Mutating a nanobody against an ArnR1-like winged helix-turn-helix protein

The target was an ArnR1-like winged helix-turn-helix domain-containing protein from a Nitrososphaeraceae archaeon.

Target sequence: MEVPGKHVKIIRHRGPHRENYEIVNDILQFVASKYNCNRAEVTFAASLTYGQQKRYMGFLTHMGLILISSESDYFKGYEISQLGRKYLQVFAEIEDDLRPAG

Starting nanobody, numbered sequentially: QVQLQESGGGLVQAGGSLRLSCAASGSGFIFIGMGWYRQAPGKEREFVATITLDGSTKYADSVKGRFTISRDNAKNTVYLQMNSLKPEDTAVYYCAVTAFSIRDIFGPKTYWGQGTQVTVSS

This is the structural model for those sequences.
């Protein structure tokens, strides 16, 4: 039988508000795509507000989902960690279940 | 919901070996650290060994050189190889994992197994 309920596209709200797990996913997708990316690149790619940039970049570094790949007085570059890649994997596995239809 | 499945305990004579296993599962969960604690009768639960996702390990002084912790990240399973066992190693061994739900990454918690008895006879 080829009638899969699991392929039903969940209608997503595209307003400025995103769930925390969506923001984290957006950040990690970009950091995984480009070695040694900087804060400005992440902010633009993940459409972060100033507050989101400050909160999430600090938290993800502290929790070890992203790592500092290079740093000087004037530059800080990021890369994704194994934990961050696991986050992306788990997100993809349950993506249909993360948001109720609605 | 996190579930831990422990196995590998039992009775063994001094000088022998046992291998403990603990498989962690839970949809939407990420398992950060995994490890083992033990509790002998009348004593407090004590740290034995931990291993992080990247493979970094830490051991209690009393087990260094005799116990080896490892993990299989694809199976979310942690192992404790216990060699040169002594009667002092007799305890209930508890698997412990630190995990968070991707729905609530700000709330990591420690989850405990039911415990498995290890008895080392002289």
């Amino acid at each position: 039988m080829e009638v899969p309920g699991k392929h039903v596209k969940i209608i997503r709200h595209r307003g400025p508000h995103r769930e925390n797990y969506e923001i984290v996913n957006d950040i990690l997708q970009f950091v995984a795509s480009k070695y040694n990316c900087n804060r400005a690149e992440v902010t633009f790619a993940a459409s972060l507000t100033y507050g989101q940039q400050k909160r999430y970049m600090g938290f993800l570094t502290h929790m070890g989902l992203i790592l500092i790949s290079s740093e000087s007085d004037y530059f800080k570059g990021y890369e994704i960690s194994q934990l961050g890649r696991k986050y992306l994997q788990v997100f993809a596995e349950i993506e249909d279940d993360l948001r109720p239809a609605g | 919901q996190v579930q831990l499945q422990e196995s590998g305990g039992g009775l063994v004579q001094a000088g022998g070996s046992l291998r403990l296993s603990c498989a962690a599962s839970g949809s939407g969960f990420i398992f950060i650290g995994m490890g083992w604690y033990r509790q002998a009768p009348g004593k407090e639960r004590e740290f034995v060994a931990t291993i992080t996702l990247d493979g970094s390990t830490k051991y209690a002084d009393s087990v260094k050189g005799r116990f080896t912790i490892s993990r299989d990240n694809a199976k979310n399973t942690v192992y404790l190889q216990m060699n040169s066992l002594k009667p002092e190693d007799t305890a209930v061994y508890y698997c412990a994992v630190t995990a968070f739900s991707i729905r609530d990454i700000f709330g990591p918690k420690t989850y405990w197994g039911q415990g498995t008895q290890v008895t080392v006879s002289s």

All structures and effects on binding described here were predicted by computer, not measured.

The first round mutated the nanobody from S to N at position 27, in CDR1. Predicted affinity was essentially unchanged. Both small polar side chains only grazed the target's I94. Nanobody I32 gained packing against target M63 and L83, and nanobody F100 against target L65, without evident benefit. The starting design remained the baseline, the best design so far and the one on which the next mutation was made.

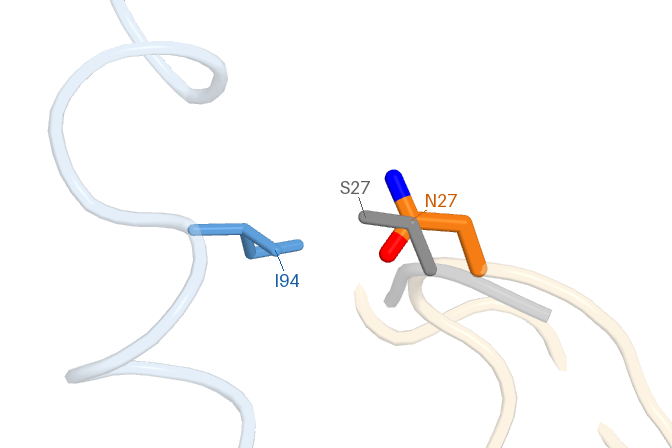
S to N at position 27 beside target I94, with the old side chain in gray, the new one in orange and the target in blue. These views use one predicted model apiece and draw its polar contacts as dashes; the discussion ignores those that don't recur across predictions.

Round 2 changed I to P at position 30, in CDR1, and predicted affinity was far lower. The isoleucine had rested against K86, Y87 and V90 on a target helix, whereas the variant could not be placed reliably. Proline has less reach and restricts the backbone, so it probably removed a hydrophobic anchor and may have distorted the loop.

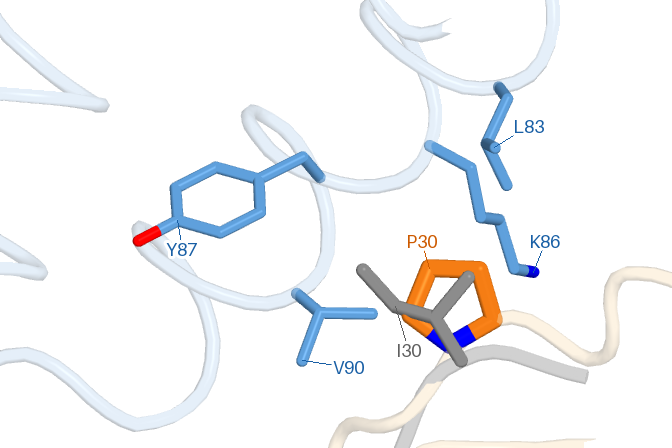
I to P at position 30, overlaid on the baseline pose, with target L83, K86, Y87 and V90.

In CDR3, I to P at position 102 also gave a far lower predicted affinity. The nanobody's I102 had covered a nonpolar patch formed by target Y87, V90, F91, I94 and L98. With proline, no trustworthy binding arrangement emerged, suggesting that this patch needed a substantial hydrophobic side chain.

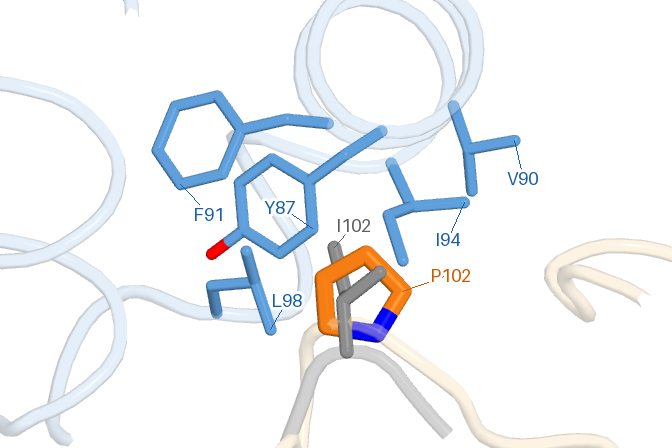
I to P at position 102, with target Y87, V90, F91, I94 and L98.

Round 4 tried G to Y at position 28, in CDR1, which lowered predicted affinity. Glycine had only brushed target V90 and I94, while tyrosine packed against I94. The added contact did not explain the loss, though the loop may have relied on glycine's backbone freedom.

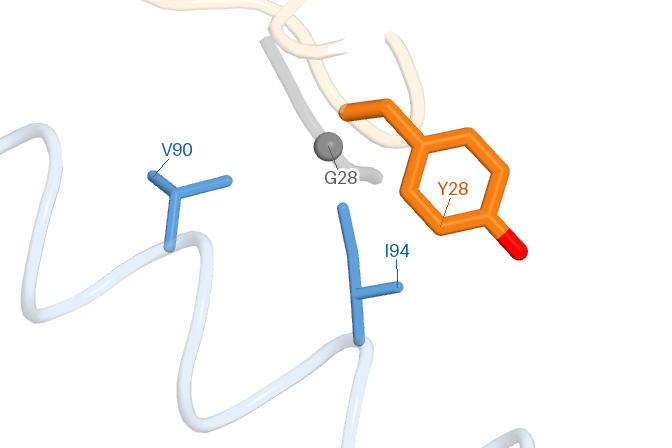
G to Y at position 28, near target V90 and I94.

Round 5 combined I to L at position 32, in CDR1, with F to S at position 106, in CDR3. Predicted affinity stayed about level, and neither mutation was kept. Leucine packed against target L83, which isoleucine had hardly reached. Serine gave up all of phenylalanine's packing with target N20, R55, Y56 and F59. Either that ring mattered less than its contacts implied, or the leucine made up for its loss.

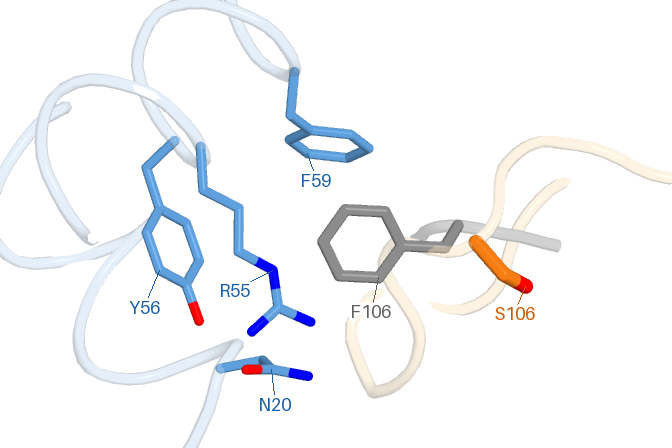
F to S at position 106, with target N20, R55, Y56 and F59.

Next came F to W at position 31, in CDR1, together with S to N at position 101, in CDR3. Predicted affinity was higher, and this variant became the baseline. Neither original residue had made a lasting target contact; afterwards, tryptophan just reached target L83 and asparagine still made none. Elsewhere, nanobody F100 gained packing with target L65 and nanobody I105 with target N20 and Y56, while nanobody R103 lost its hydrogen bond to the backbone of target D97. The benefit may have come indirectly, through loop shape, and could not be assigned to either mutation alone.

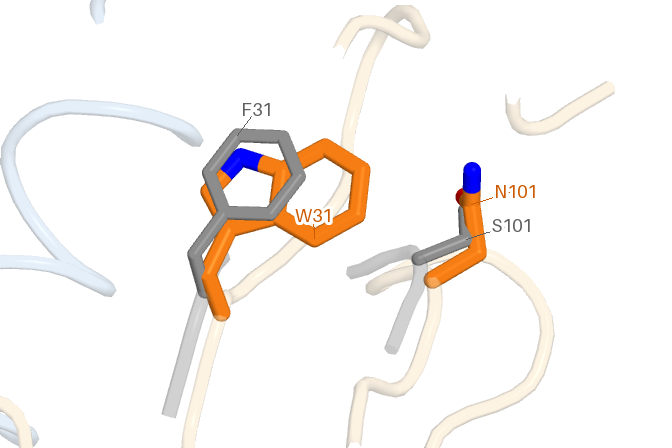
F to W at position 31 and S to N at position 101, with no target residue near enough to show.

Round 7 paired S to L at position 27 with I to L at position 105, in CDR3. The pair had much lower predicted affinity. The new L27 packed against target I94, which serine had only grazed. The new L105 kept target N20 and F59 but lost Y56, and nanobody F100 lost target L65. Leucine and isoleucine differ only in branching, so a poorer fit at 105 was plausible, although the mutation at 27 could also have been responsible.

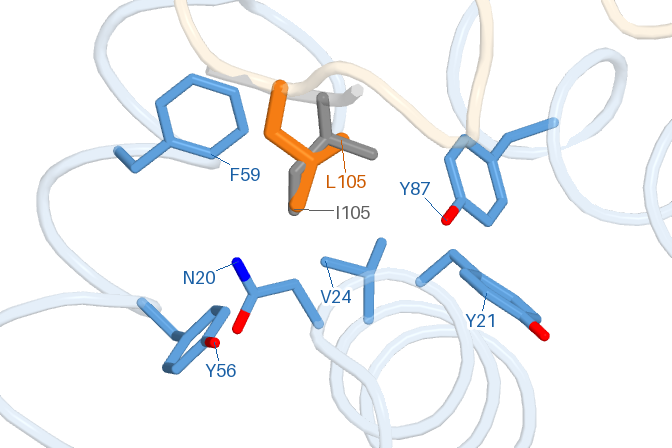
I to L at position 105, with target N20, Y21, V24, Y56, F59 and Y87.

With F to L at position 29, in CDR1, and R to L at position 103, in CDR3, round 8 again gave far lower predicted affinity. Position 29 skimmed target V90 both before and after. Arginine had leaned on target L98, and its replacement reached Y21 and I94 as well, while nanobody F100 lost target L65. These contacts did not readily account for so large a drop, and the extra hydrophobic packing did not prevent it.

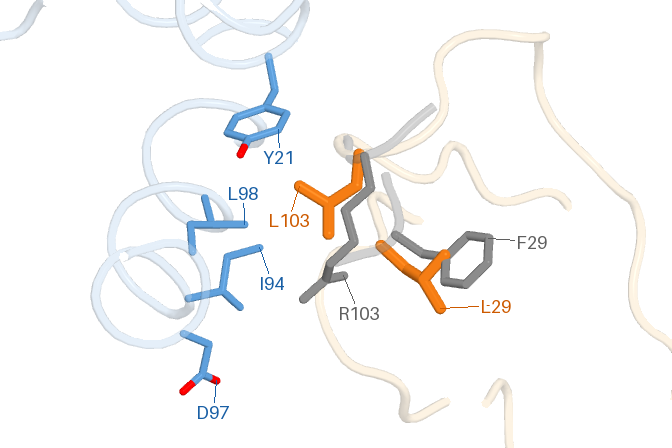
R to L at position 103 and F to L at position 29, with target Y21, I94, D97 and L98.

Round 9 substituted I to H at position 102. Predicted affinity fell steeply, and the variant had no dependable placement on the target. Histidine is flat and polar, probably a poor match for the greasy surface that isoleucine had covered around target V90, F91 and I94. As with proline, the likely problem was the loss of a well-fitting hydrophobic group.

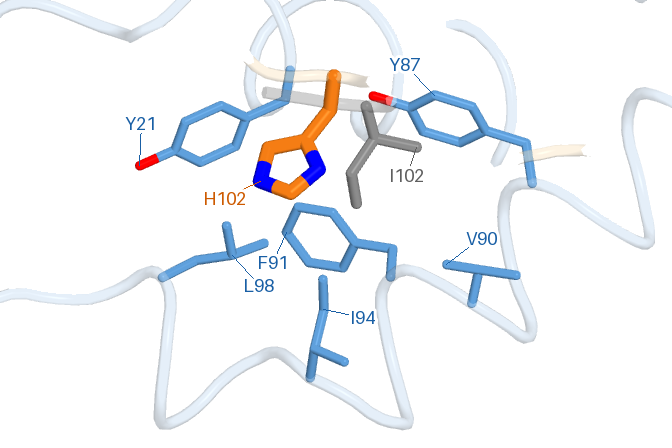
I to H at position 102, overlaid on the baseline pose, with target Y21, Y87, V90, F91, I94 and L98.

In round 10, S to W at position 27 accompanied F to L at position 100, in CDR3, and predicted affinity came out lower. Tryptophan went beyond serine's glancing contact to lie against target I94 and D97. Leucine, however, held no stable contact where phenylalanine had met target L65 and Y87. It may have been too short for that site, though the two effects were not separated.

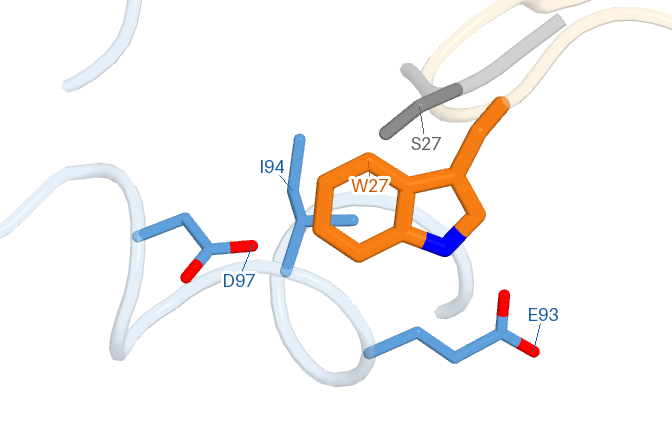
S to W at position 27, with target E93, I94 and D97.

Round 11 introduced I to P at position 32 and F to M at position 100. This raised predicted affinity, and both mutations joined W31 and N101 in the baseline. Position 32 moved its packing from target M63 to L83. Methionine kept target L65 and exchanged Y87 for F59 and M63, while nanobody I105 lost target N20 and Y56. A long, flexible methionine may have followed this hydrophobic surface in a way that leucine could not, and proline may have steadied CDR1. Neither was tested alone.

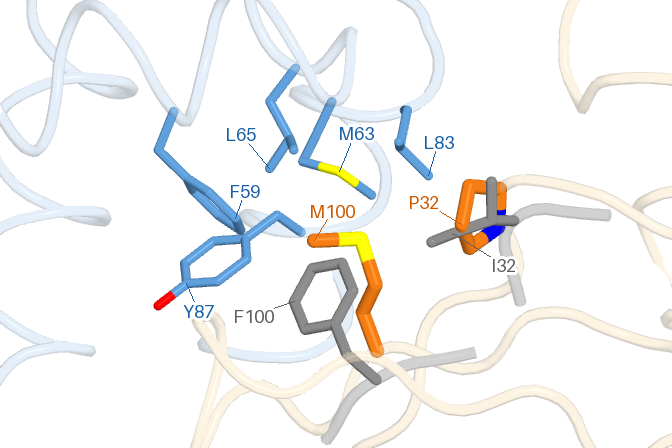
F to M at position 100 and I to P at position 32, with target F59, M63, L65, L83 and Y87.

In CDR2, D to E at position 54 left predicted affinity about the same, so the baseline stood. Aspartate had scarcely reached target Q82. The longer glutamate packed against it and formed a hydrogen bond to the backbone of target L83. The cost of taking a charged, flexible side chain out of water and holding it still may have cancelled that gain.

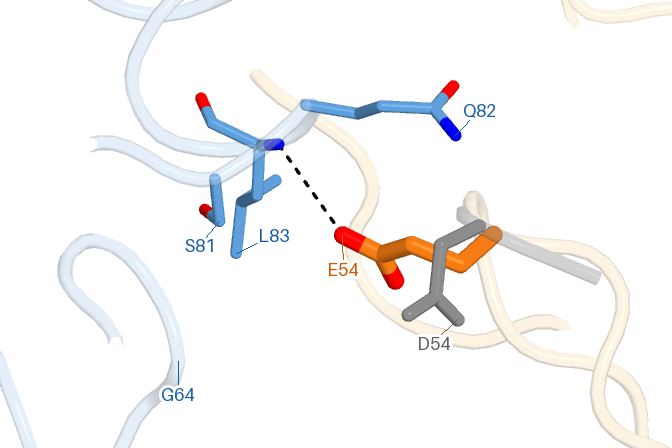
D to E at position 54, with target G64, S81, Q82 and L83.

Round 13 tested D to V at position 54, and predicted affinity was lower. Valine also packed against target Q82 more closely than aspartate had, so that contact did not explain the result. Since glutamate had been tolerated, the position possibly preferred a polar or acidic side chain.

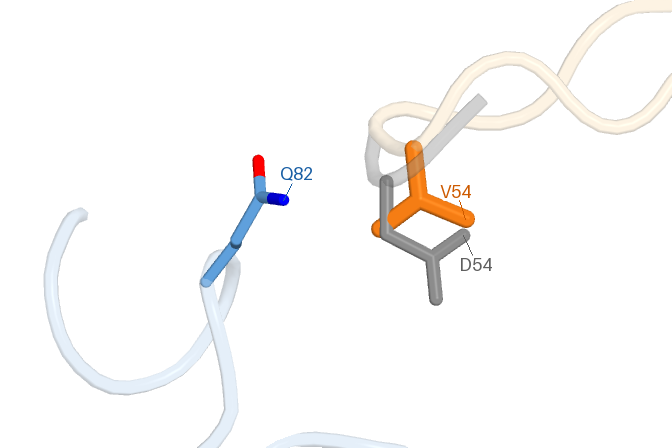
D to V at position 54, beside target Q82.

P to L at position 32 and D to G at position 54 made up round 14. Together they lowered predicted affinity sharply. Leucine retained proline's contact with target L83, but glycine lost the light touch on target Q82. The neighbouring nanobody L53 came away from target Q82 and L83, and nanobody M100 from target F59. Both mutations allow more backbone movement, which could have loosened the loops that presented those side chains.

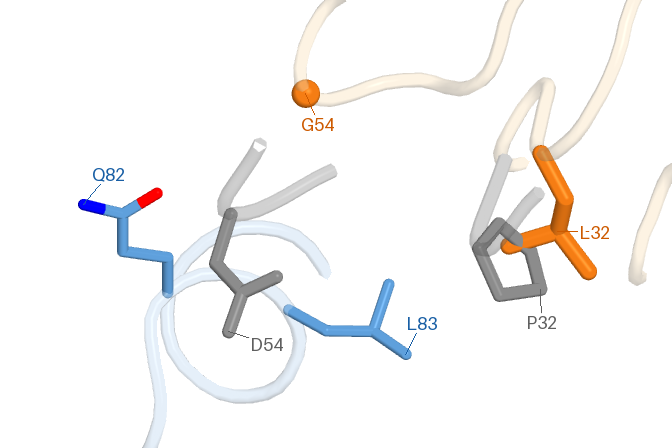
P to L at position 32 and D to G at position 54, with target Q82 and L83.

Round 15 combined the reversion W to F at position 31 with D to F at position 54. Predicted affinity was far below the baseline's. Position 31 lost its slight contact with target L83, the new F54 only grazed target Q82 and L83, and the nanobody shifted on the target. This fitted a preference for polarity at 54, but removing the tryptophan could also have contributed.

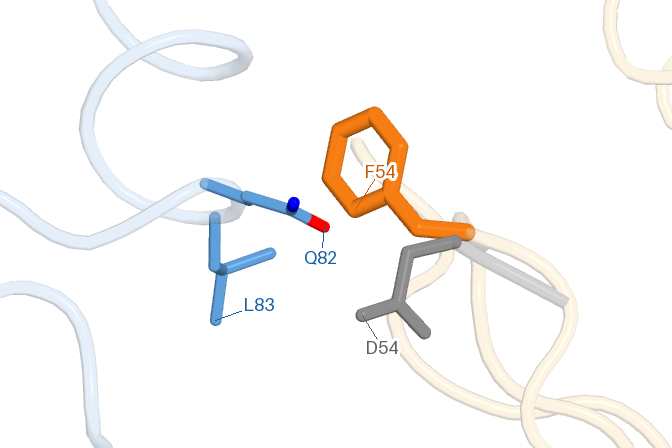
D to F at position 54, with the baseline nanobody overlaid on the new pose beside target Q82 and L83.

Round 16 changed G to N at position 107, in CDR3. Predicted affinity was higher, and the mutation entered the baseline. Neither residue made a persistent target contact, so contacts offered no explanation. Asparagine is less flexible than glycine and might have helped the loop hold its bound shape.

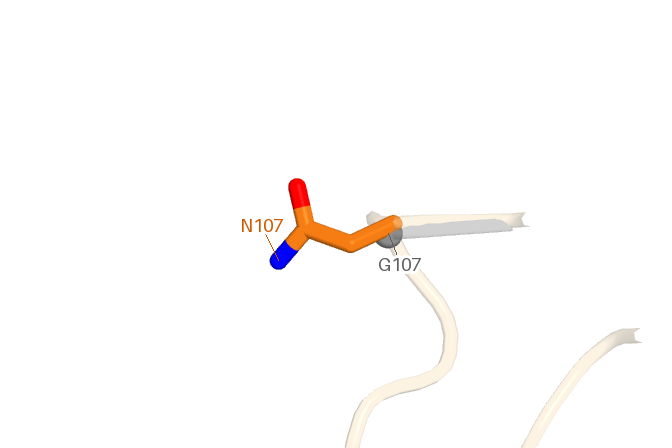
G to N at position 107, with no target residue near enough to show.

Round 17 brought together G to N at position 28 and I to R at position 30, giving much lower predicted affinity. In the baseline, nanobody G28 had skimmed target V90 and I94, and nanobody I30 had nestled against target L83, K86, Y87 and V90. The variant yielded no convincing complex. Arginine would put a positive charge on a largely nonpolar patch beside a lysine, a likely mismatch, although losing the glycine may have mattered too.

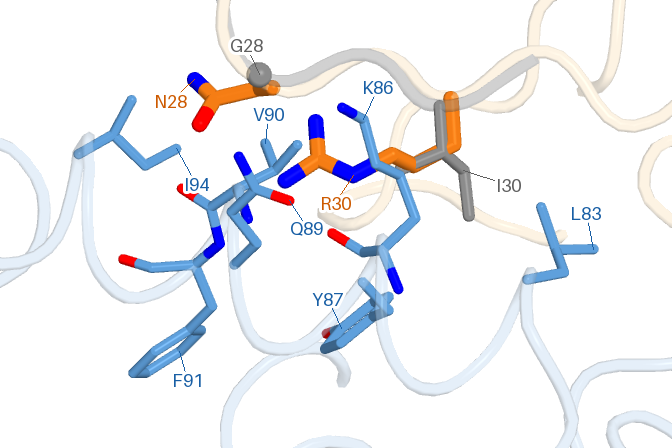
I to R at position 30 and G to N at position 28, overlaid on the baseline pose, with target residues including L83, K86, Y87, V90 and I94.

The best design overall was the one from round 16, with far higher predicted affinity than the start. It carried F to W at position 31, I to P at position 32, F to M at position 100, S to N at position 101 and G to N at position 107.

Final nanobody: QVQLQESGGGLVQAGGSLRLSCAASGSGFIWPGMGWYRQAPGKEREFVATITLDGSTKYADSVKGRFTISRDNAKNTVYLQMNSLKPEDTAVYYCAVTAMNIRDIFNPKTYWGQGTQVTVSS

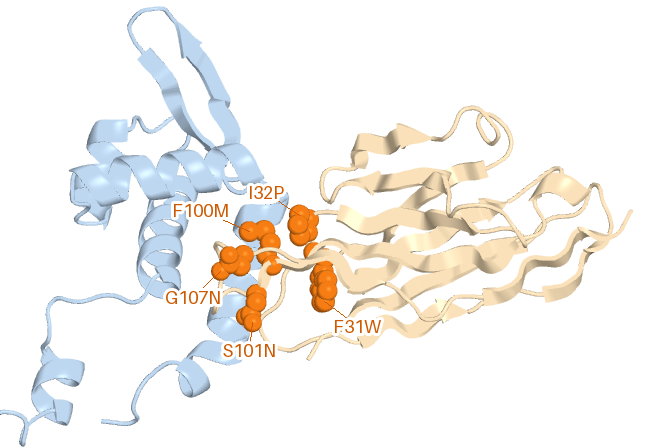
The final complex, with the target in pale blue, the nanobody in pale orange and the side chains that differ from the start as orange spheres.

The predictions favored a binder that laid well-fitted hydrophobic side chains across the target's helices. Nanobody I30, against target L83, K86, Y87 and V90, and nanobody I102, against target Y87, V90, F91 and I94, were the clearest anchors. Around them, the favored design placed a flexible M100 on target F59, M63 and L65, together with P32 and L53 on target L83. Nanobody R103, I105, F106 and P108 extended the interface, although F106 was replaceable in one pairing. The predictions also preferred glycine at 28, an acidic residue at 54, N107, and W31 paired with N101, even where these made little or no target contact.

They disfavored proline or polar side chains at the two anchors and nonpolar residues at 54. Leucine at 100, 103 or 105 also fared poorly, though only paired mutations were tested there. Extra packing on target I94 from positions 27, 28 or 103 never came with higher predicted affinity, so a new contact alone was no reason to keep a mutation.